An asparagine in a loop of Control protein C.SmaI, from Enterobacterales, lies at the heart of this site, cradled by the heavy chain (HC) of an antibody Fv. The light chain (LC) meets a neighboring patch rich in arginine. All structures and binding outcomes here come from computation, and none is measured.

Target sequence: MPDADICFMDIKEILAENVRSYRNINNLSQEQLAEISGLHRTYIGSVERKERNVTLSTLIILAKALNTSVPKLLTRQGLKNEQG

Starting Fv: VH: EVQLQQSGPELVQPGASVKISCKTSGYTFTDYAIHWVKQSHGKSLEWIGGISPYNGRISYKQSFKDKATLTVDKSSSTAYMELNSLTSEDSAVYYCATYYQKYWGQGTLVTVSA VL: DILLTQSPAILSVSPGERVSFSCRASQSVDDELHWFQQRINGSPRLLIEYVSTLQSGIPSRFSGSGSGTDFTLTINSVESEDIADYYCQQDYSNPQTFGSGTKLEIK

Predicted starting complex, target first:
């Protein structure tokens, strides 16, 4: 898969991967992220499974809970992806 | 390549403490949480706790909160677990794991003699 | 704590047979369910993460499926090198927990 010119569908994948990666770097379970963010745990799960379009306000909530920023959540970071 | 090298086996008396090291290499130490797991002879794996080298966030299984102390040393890319007040119940193999538990140390055998 | 119940405790099969390992969680763990192999005197080896994602270096004869509370690891054609204990593990909720394991024996 080329890394350049990522299409819109790739944004869901990037968000899912980054939420998982930032949870891991912060030593947070999926349940703990739900608690800290105030989002329902099934919602967190659906985001990580690439099944949900999120709102801008939800992105802000996630970024705060994960001690990161909205731009970083939407940018490929390479923290988990071995092919990168 | 990613490697986790644990300190060698320990034979100790009841009431003593041990500190197990887990030296990592081949990846960025602060990018992944480190977890510790106990395996008693003939039994399944038991999670002890985890630590983020990035921000120091620690979680413990409740039964280990007063038994184990997790620390990291960023300068040496090494994680440590100290077990205190050892009893025969603490005799087990102890593992460290990182990178979403893809990489595991070789294990450290702790034997608490009567 | 989330209990992971593995069944059966022992699987005894002939080489080339298809085998399935069952793991049932006491409550939903979403897709935070992972499978490990542990050979005698070895460290746990991650086979599959997030239910079905096969790890690099793991033979394609291994696969995983399931959701929520019921999960399955499958070896579609067992080989002698597969003699080991197999564990499921969840990290959805702390404390993380492992199943009691299933021992695979080759006849």
């Amino acid at each position: 898969m080329p890394d350049a010119d990522i299409c819109f569908m790739d944004i869901k994948e990037i968000l899912a991967e980054n939420v998982r990666s930032y949870r891991n770097i912060n030593n947070l379970s999926q349940e703990q992220l739900a608690e800290i963010s105030g989002l329902h745990r099934t919602y967190i799960g659906s985001v990580e499974r690439k099944e949900r379009n999120v709102t801008l306000s939800t992105l802000i909530i996630l970024a705060k809970a994960l001690n990161t920023s909205v731009p970083k959540l939407l940018t490929r970071q390479g923290l988990k992806n071995e092919q990168g | 390549e990613v490697q986790l090298q644990q300190s060698g086996p320990e034979l100790v008396q009841p009431g003593a403490s041990v500190k197990i090291s887990c030296k990592t290499s081949g990846y960025t130490f602060t990018d992944y949480a480190i977890h510790w797991v106990k395996q008693s002879h003939g039994k399944s794996l038991e999670w002890i706790g985890g630590i983020s080298p990035y921000n120091g966030r620690i979680s413990y299984k409740q039964s280990f909160k007063d038994k184990a102390t997790l620390t990291v040393d960023k300068s040496s890319s090494t994680a440590y677990m100290e077990l205190n007040s050892l009893t025969s119940e603490d005799s087990a193999v102890y593992y460290c794991a990182t990178y979403y538990q893809k990489y595991w140390g070789q294990g450290t055998l702790v034997t608490v003699s009567a | 704590d989330i209990l992971l119940t593995q069944s059966p405790a022992i699987l005894s099969v002939s080489p080339g047979e298809r085998v399935s390992f069952s793991c049932r969680a006491s409550q939903s763990v979403d897709d935070e369910l992972h499978w490990f192999q542990q050979r005698i005197n070895g460290s746990p080896r991650l086979l599959i993460e997030y239910v079905s994602t096969l790890q690099s270096g793991i033979p394609s004869r291994f696969s995983g499926s399931g959701s929520g509370t019921d999960f399955t690891l499958t070896i579609n054609s067992v080989e002698s090198e597969d003699i080991a204990d197999y564990y499921c593990q969840q990290d959805y909720s702390n404390p993380q927990t492992f199943g009691s394991g299933t021992k695979l024996e080759i006849k």

Numbering runs sequentially along each chain, with no antibody numbering scheme. Binder residues carry HC or LC, and unprefixed residues, such as that asparagine, N27, belong to the target. Each mutant is built on and compared with the template, the best design so far.

## Mutant 1: LC 32

The LC E32N mutation boosts predicted affinity for the target. The original glutamate, in CDR-L1, forms a salt bridge with R23 and a hydrogen bond with Q30, but also sits close to the like charge of E48. Asparagine gives up the salt bridge and keeps the bond to Q30. Relief from repulsion apparently outweighs the lost ion pair. This mutant becomes the template.

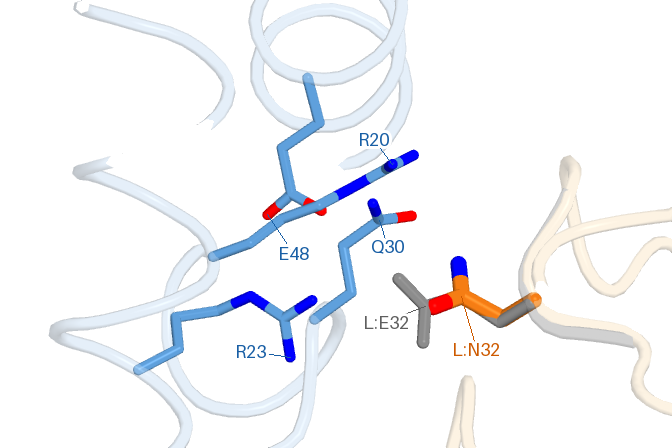
LC E32N beside R23, Q30 and E48, with the old side chain gray, the new one orange and target residues blue. Only one of the repeated predictions is pictured each time, with dashes for its possible hydrogen bonds; the text counts only contacts that most of the models share.

## Mutant 2: HC 33 and 100

Here's my read on HC A33S with HC Y100F: probably a gain in affinity. In CDR-H1, alanine bonds to N24 only through its own backbone, while serine adds hydrogen bonds to that residue's side chain and backbone. In CDR-H3, phenylalanine loses the tyrosine's bond to S21 but rests against R20, S21, N24 and K80. Either the added hydroxyl or the ring's fit could explain the gain. Both mutations join the template.

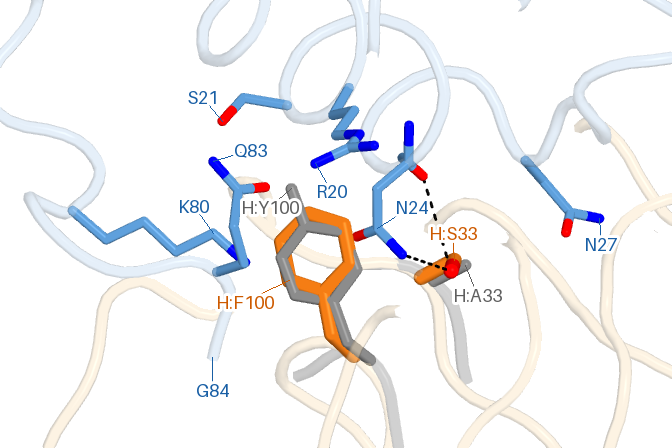
HC A33S and HC Y100F among R20, S21, N24, N27 and K80.

## Mutant 3: HC 99

HC Y99G seems to leave predicted affinity intact. The CDR-H3 tyrosine leans on K80, whereas glycine makes no lasting contact, and HC Y32 also loses its hydrogen bond to the L79 backbone. These contacts appear dispensable, but removing them brings no benefit, so the template stays.

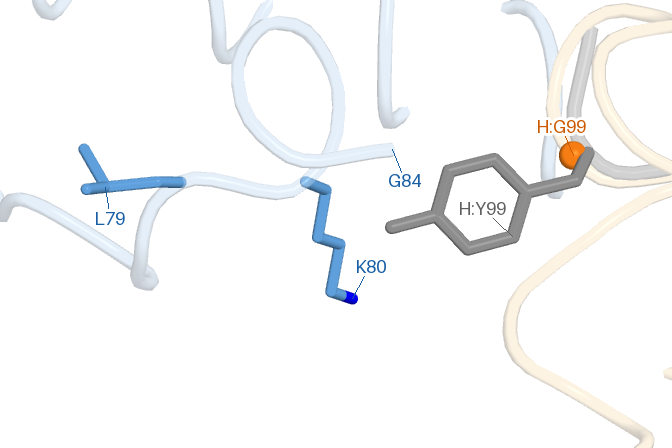
HC Y99G near L79, K80 and G84.

## Mutant 4: HC 55, LC 31 and 50

Combining HC N55T, LC D31H and LC Y50T severely compromises predicted affinity. HC T55 still touches N26 but lacks the asparagine's hydrogen bond. LC H31 stays against R49 while losing the aspartate's salt bridge to R20, and LC T50 keeps contact with R20. LC E49 picks up a salt bridge to that arginine, evidently without making up the deficit. The lost polar contacts are plausible causes, and the template is unchanged.

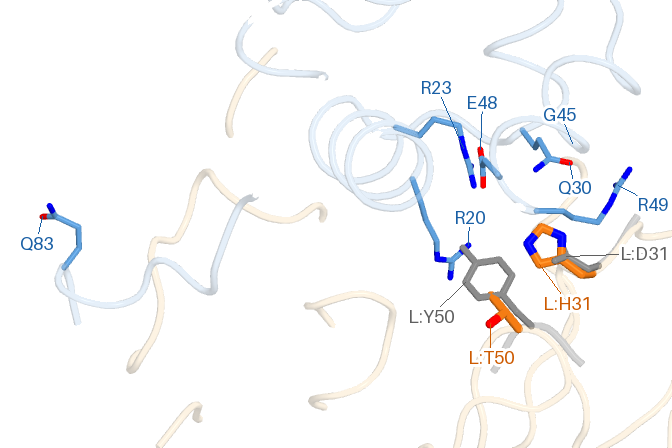
LC D31H and LC Y50T around R20 and R49.

## Mutant 5: LC 30 and 91

My read on LC D30F with LC D91E is a probable large loss in affinity. The complex can no longer be modelled reliably, so the new contacts are unknown. In the template, LC D30 pairs with R49, while LC D91 only grazes S29 and Q30. Phenylalanine cannot replace that ion pair, though the longer acid in CDR-L3 may also contribute. Neither is kept.

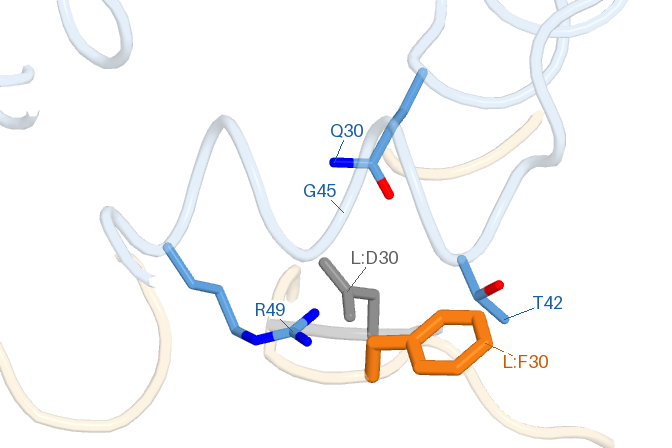
LC D30F laid onto the template's pose, near Q30, G45 and R49.

## Mutant 6: HC 51 and LC 30

HC I51S with LC D30L seems to diminish predicted affinity sharply. Leucine loses the R49 salt bridge and only brushes Q30, R41, T42 and G45. HC 51 is marginal to N27 before and after, although HC S59 loses its bond to N27 and HC Y99 its contact with K80. Both hydrophobic replacements of LC D30 fare badly, which suggests the acid matters, but neither is tested alone. The template stands.

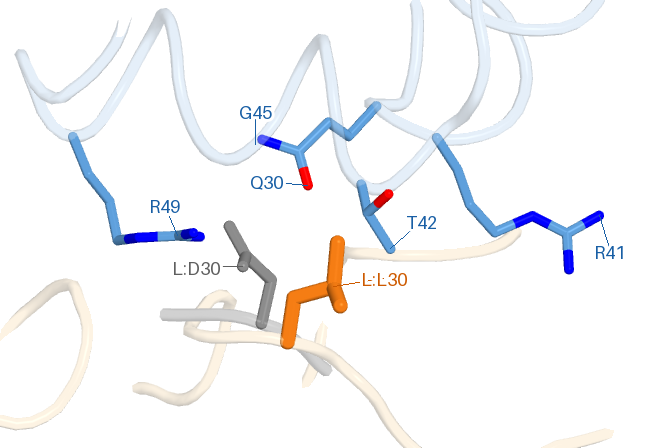
LC D30L with Q30, R41, T42, G45 and R49.

## Mutant 7: LC 94

The LC N94S mutation compromises predicted affinity for the target. This CDR-L3 asparagine lies at the fringe of S29, E31 and Q32, and serine no longer reaches E31. Elsewhere, HC S33 loses some packing against N24, while hydrogen bonds appear from HC Y54 to the N67 backbone and from LC N32 to R23. The contacts do not explain the loss. LC N94 stays.

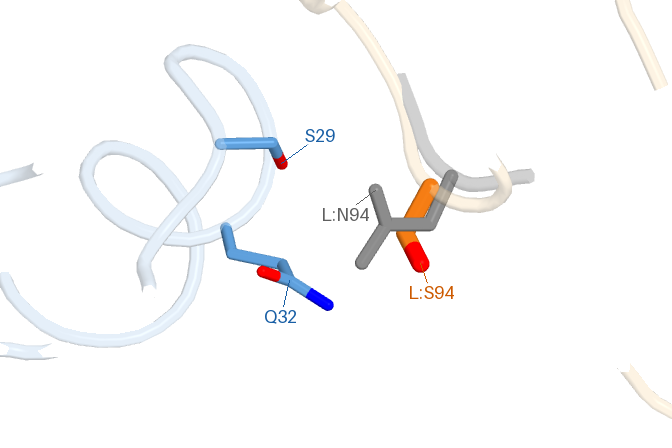
LC N94S beside S29 and Q32.

## Mutant 8: HC 32, LC 49 and 50

For HC Y32D, LC E49A and LC Y50D together, I read a probable steep loss in affinity. No dependable binding geometry emerges. In the template, HC Y32 bonds to the L79 backbone, framework residue LC E49 lies loosely by K80, and LC Y50 rests on R20. Replacing both rings with short acids may sacrifice packing and add charges that are costly to bury. The mutant is set aside.

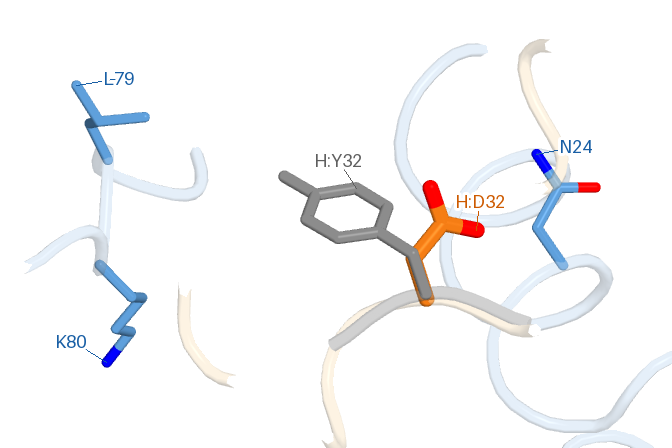
HC Y32D near N24, L79 and K80.

## Mutant 9: HC 33, LC 50 and 92

HC S33N, LC Y50H and LC Y92A together seem to diminish predicted affinity greatly. The placement of the Fv is again uncertain. Asparagine may be too large for the serine's close fit with N24, and histidine offers R20 a smaller ring. LC Y92 lies against Q30 and E31 and pairs with their backbones, an arrangement alanine might support poorly. None is carried forward.

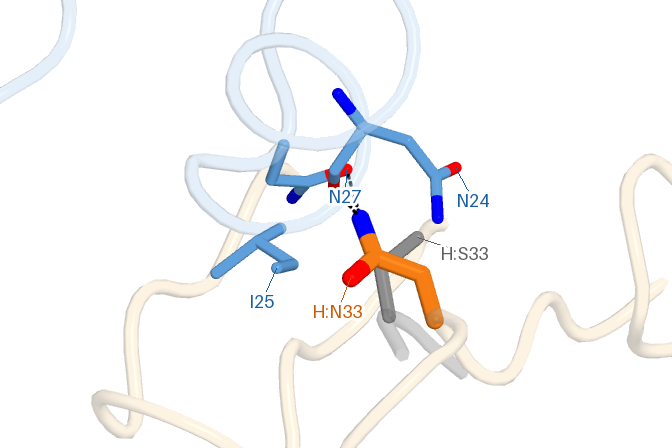
HC S33N with N24, I25 and N27.

## Mutant 10: HC 31, 32 and 99

The combination of HC D31N, HC Y32S and HC Y99G boosts predicted affinity. Where the aspartate makes only glancing contacts, HC N31 hydrogen-bonds to E82 and, through its backbone, to Q83. HC S32 trades the tyrosine's bond to L79 for one to N24 and sits against Q83. HC G99 gives up K80, and HC H35 gains a bond to N27.

Since HC Y99G alone makes no real difference, the CDR-H1 mutations probably contribute, perhaps helped by the room glycine leaves. A neutral amide should also suit E82 better than an acid does. All three enter the template.

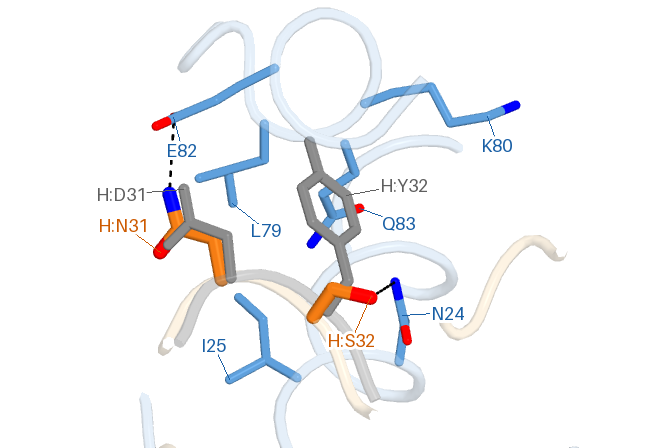
HC D31N and HC Y32S with N24, L79, E82 and Q83.

## Mutant 11: HC 57 and 100, LC 31

Here's my read on HC R57G, HC F100W and LC D31T: probably a major loss in affinity. HC G57 keeps its backbone bond to N27 but loses the arginine's hold on the N27 backbone and L28. Tryptophan retains R20, N24 and K80 but not S21 or Q83. LC T31, like the earlier histidine, forfeits the R20 salt bridge. That shared loss is suggestive, although any of these mutations could be responsible. The template remains.

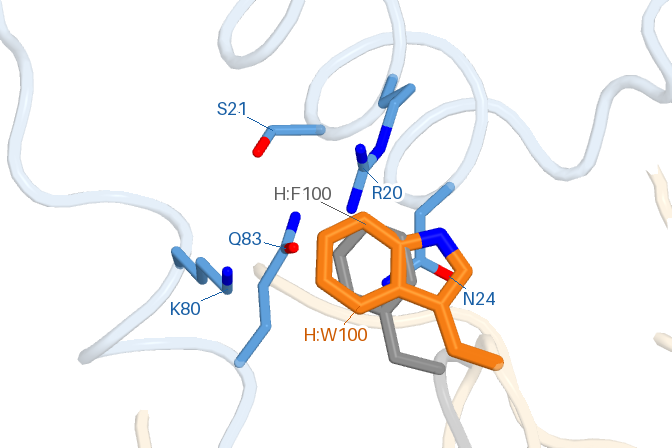
HC F100W among R20, S21, N24, K80 and Q83.

## Mutant 12: HC 50, LC 93 and 94

HC G50D with LC S93A and LC N94W seems to diminish predicted affinity drastically. The model finds no trustworthy arrangement. HC G50 bonds to N27 through its backbone, where an aspartate may not fit. Alanine lacks the hydroxyl that LC S93 offers E31, and tryptophan could crowd S29 and Q32. All three are dropped.

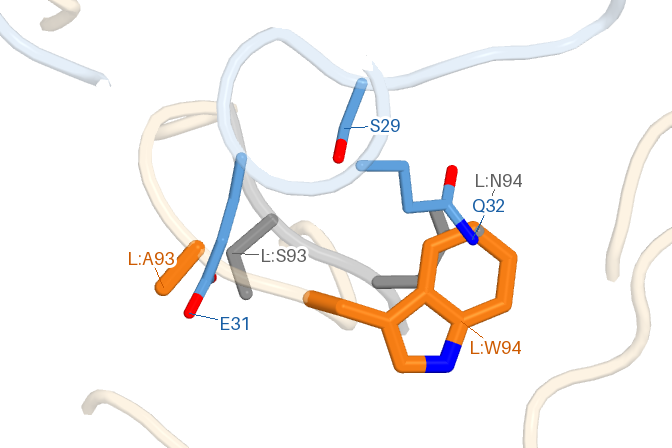
LC S93A and LC N94W beside S29, E31 and Q32.

## Mutant 13: HC 30

The HC T30L mutation spares predicted affinity for the target. Threonine and leucine both only skim I25, so this CDR-H1 position is probably too peripheral for a larger hydrophobic group to help. The template keeps threonine.

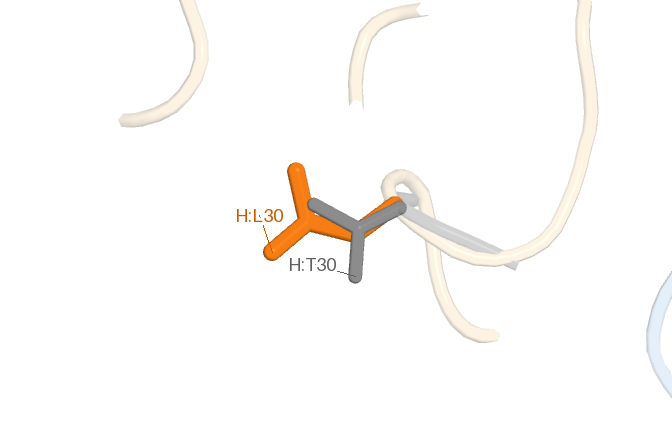
HC T30L, with no target residue close enough to draw.

## Mutant 14: HC 98 and LC 50

My read on HC T98L with LC Y50W: probably no real difference in affinity. HC 98 stays at the margin of Q83, with leucine also grazing E82. Tryptophan lies against R20 as tyrosine does, consistent with a large aromatic face suiting arginine. Neither mutation is adopted.

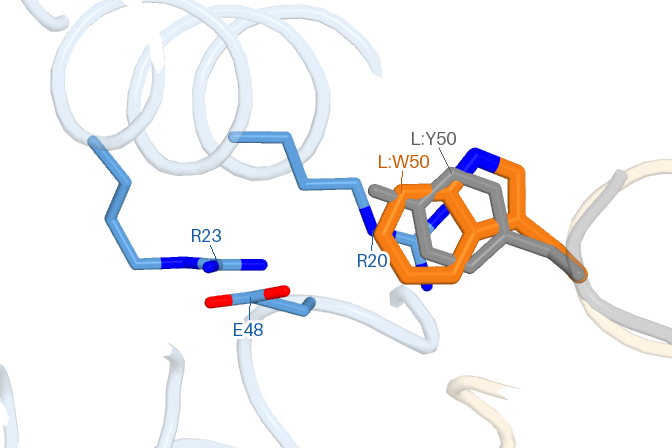
LC Y50W with R20, R23 and E48.

## Mutant 15: HC 31 and 52, LC 93

HC N31S, HC S52Y and LC S93K together seem to diminish predicted affinity markedly. The modelled complex is too uncertain to show new contacts. Serine at HC 31 may fall short of E82, and tyrosine may overfill the spot where HC S52 bonds to the I25 backbone. Lysine could in principle pair with E31, but it replaces a short, direct hydrogen bond from LC S93. The template is retained.

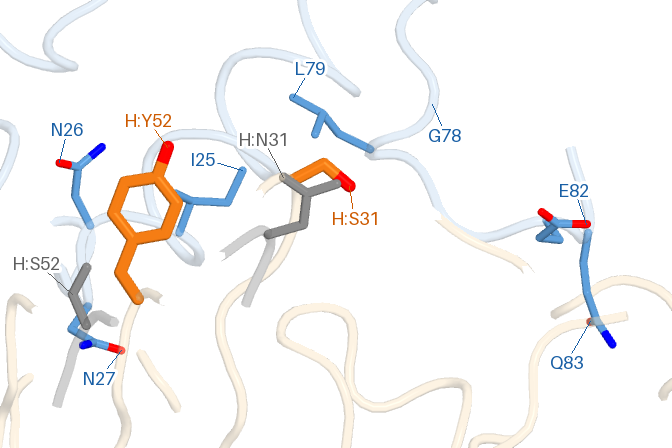
HC N31S and HC S52Y near I25, N26, E82 and Q83.

## What the target wants

The best design is mutant 10, carrying HC D31N, Y32S, A33S, Y99G and Y100F with LC E32N. It is predicted to bind far better than the starting Fv, with a confidently modelled interface.

Final Fv: VH: EVQLQQSGPELVQPGASVKISCKTSGYTFTNSSIHWVKQSHGKSLEWIGGISPYNGRISYKQSFKDKATLTVDKSSSTAYMELNSLTSEDSAVYYCATGFQKYWGQGTLVTVSA VL: DILLTQSPAILSVSPGERVSFSCRASQSVDDNLHWFQQRINGSPRLLIEYVSTLQSGIPSRFSGSGSGTDFTLTINSVESEDIADYYCQQDYSNPQTFGSGTKLEIK

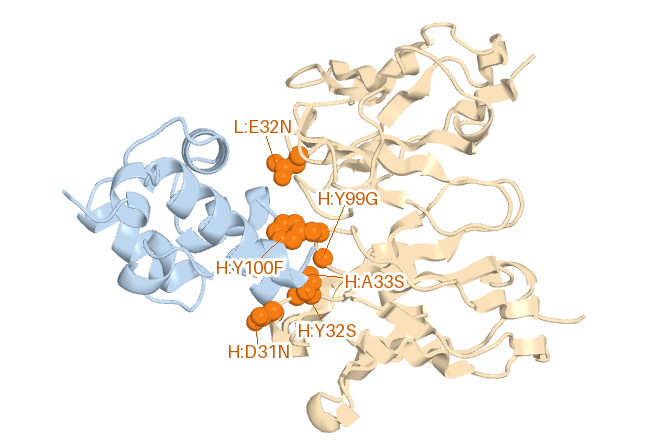
The final complex, with the target pale blue, the binder pale orange and side chains that differ from the start as orange spheres.

The predictions favor compact polar residues along the target's N24 to N27 stretch: serines at HC 32, 33 and 52, glycine at HC 50 and asparagine at HC 55, backed by HC H35, R57 and S59. They favor an amide at HC 31 toward E82, phenylalanine at HC 100 between R20 and K80, and a large aromatic at LC 50 against R20. LC Y92, S93 and N94 are best kept along Q30 to Q32.

Favored charge depends on location, with acids at LC 30 and 31 facing R49 and R20 but a neutral amide at LC 32 near E48. The predictions argue against removing those acids, shortening LC N94 or adding bulk around N24 to N27, while extra hydrophobic bulk at HC 30 or 98 shows no benefit. Only the effects of LC E32N, LC N94S, HC Y99G and HC T30L are isolated, so the other preferences are inferred from combined mutations and modelled contacts.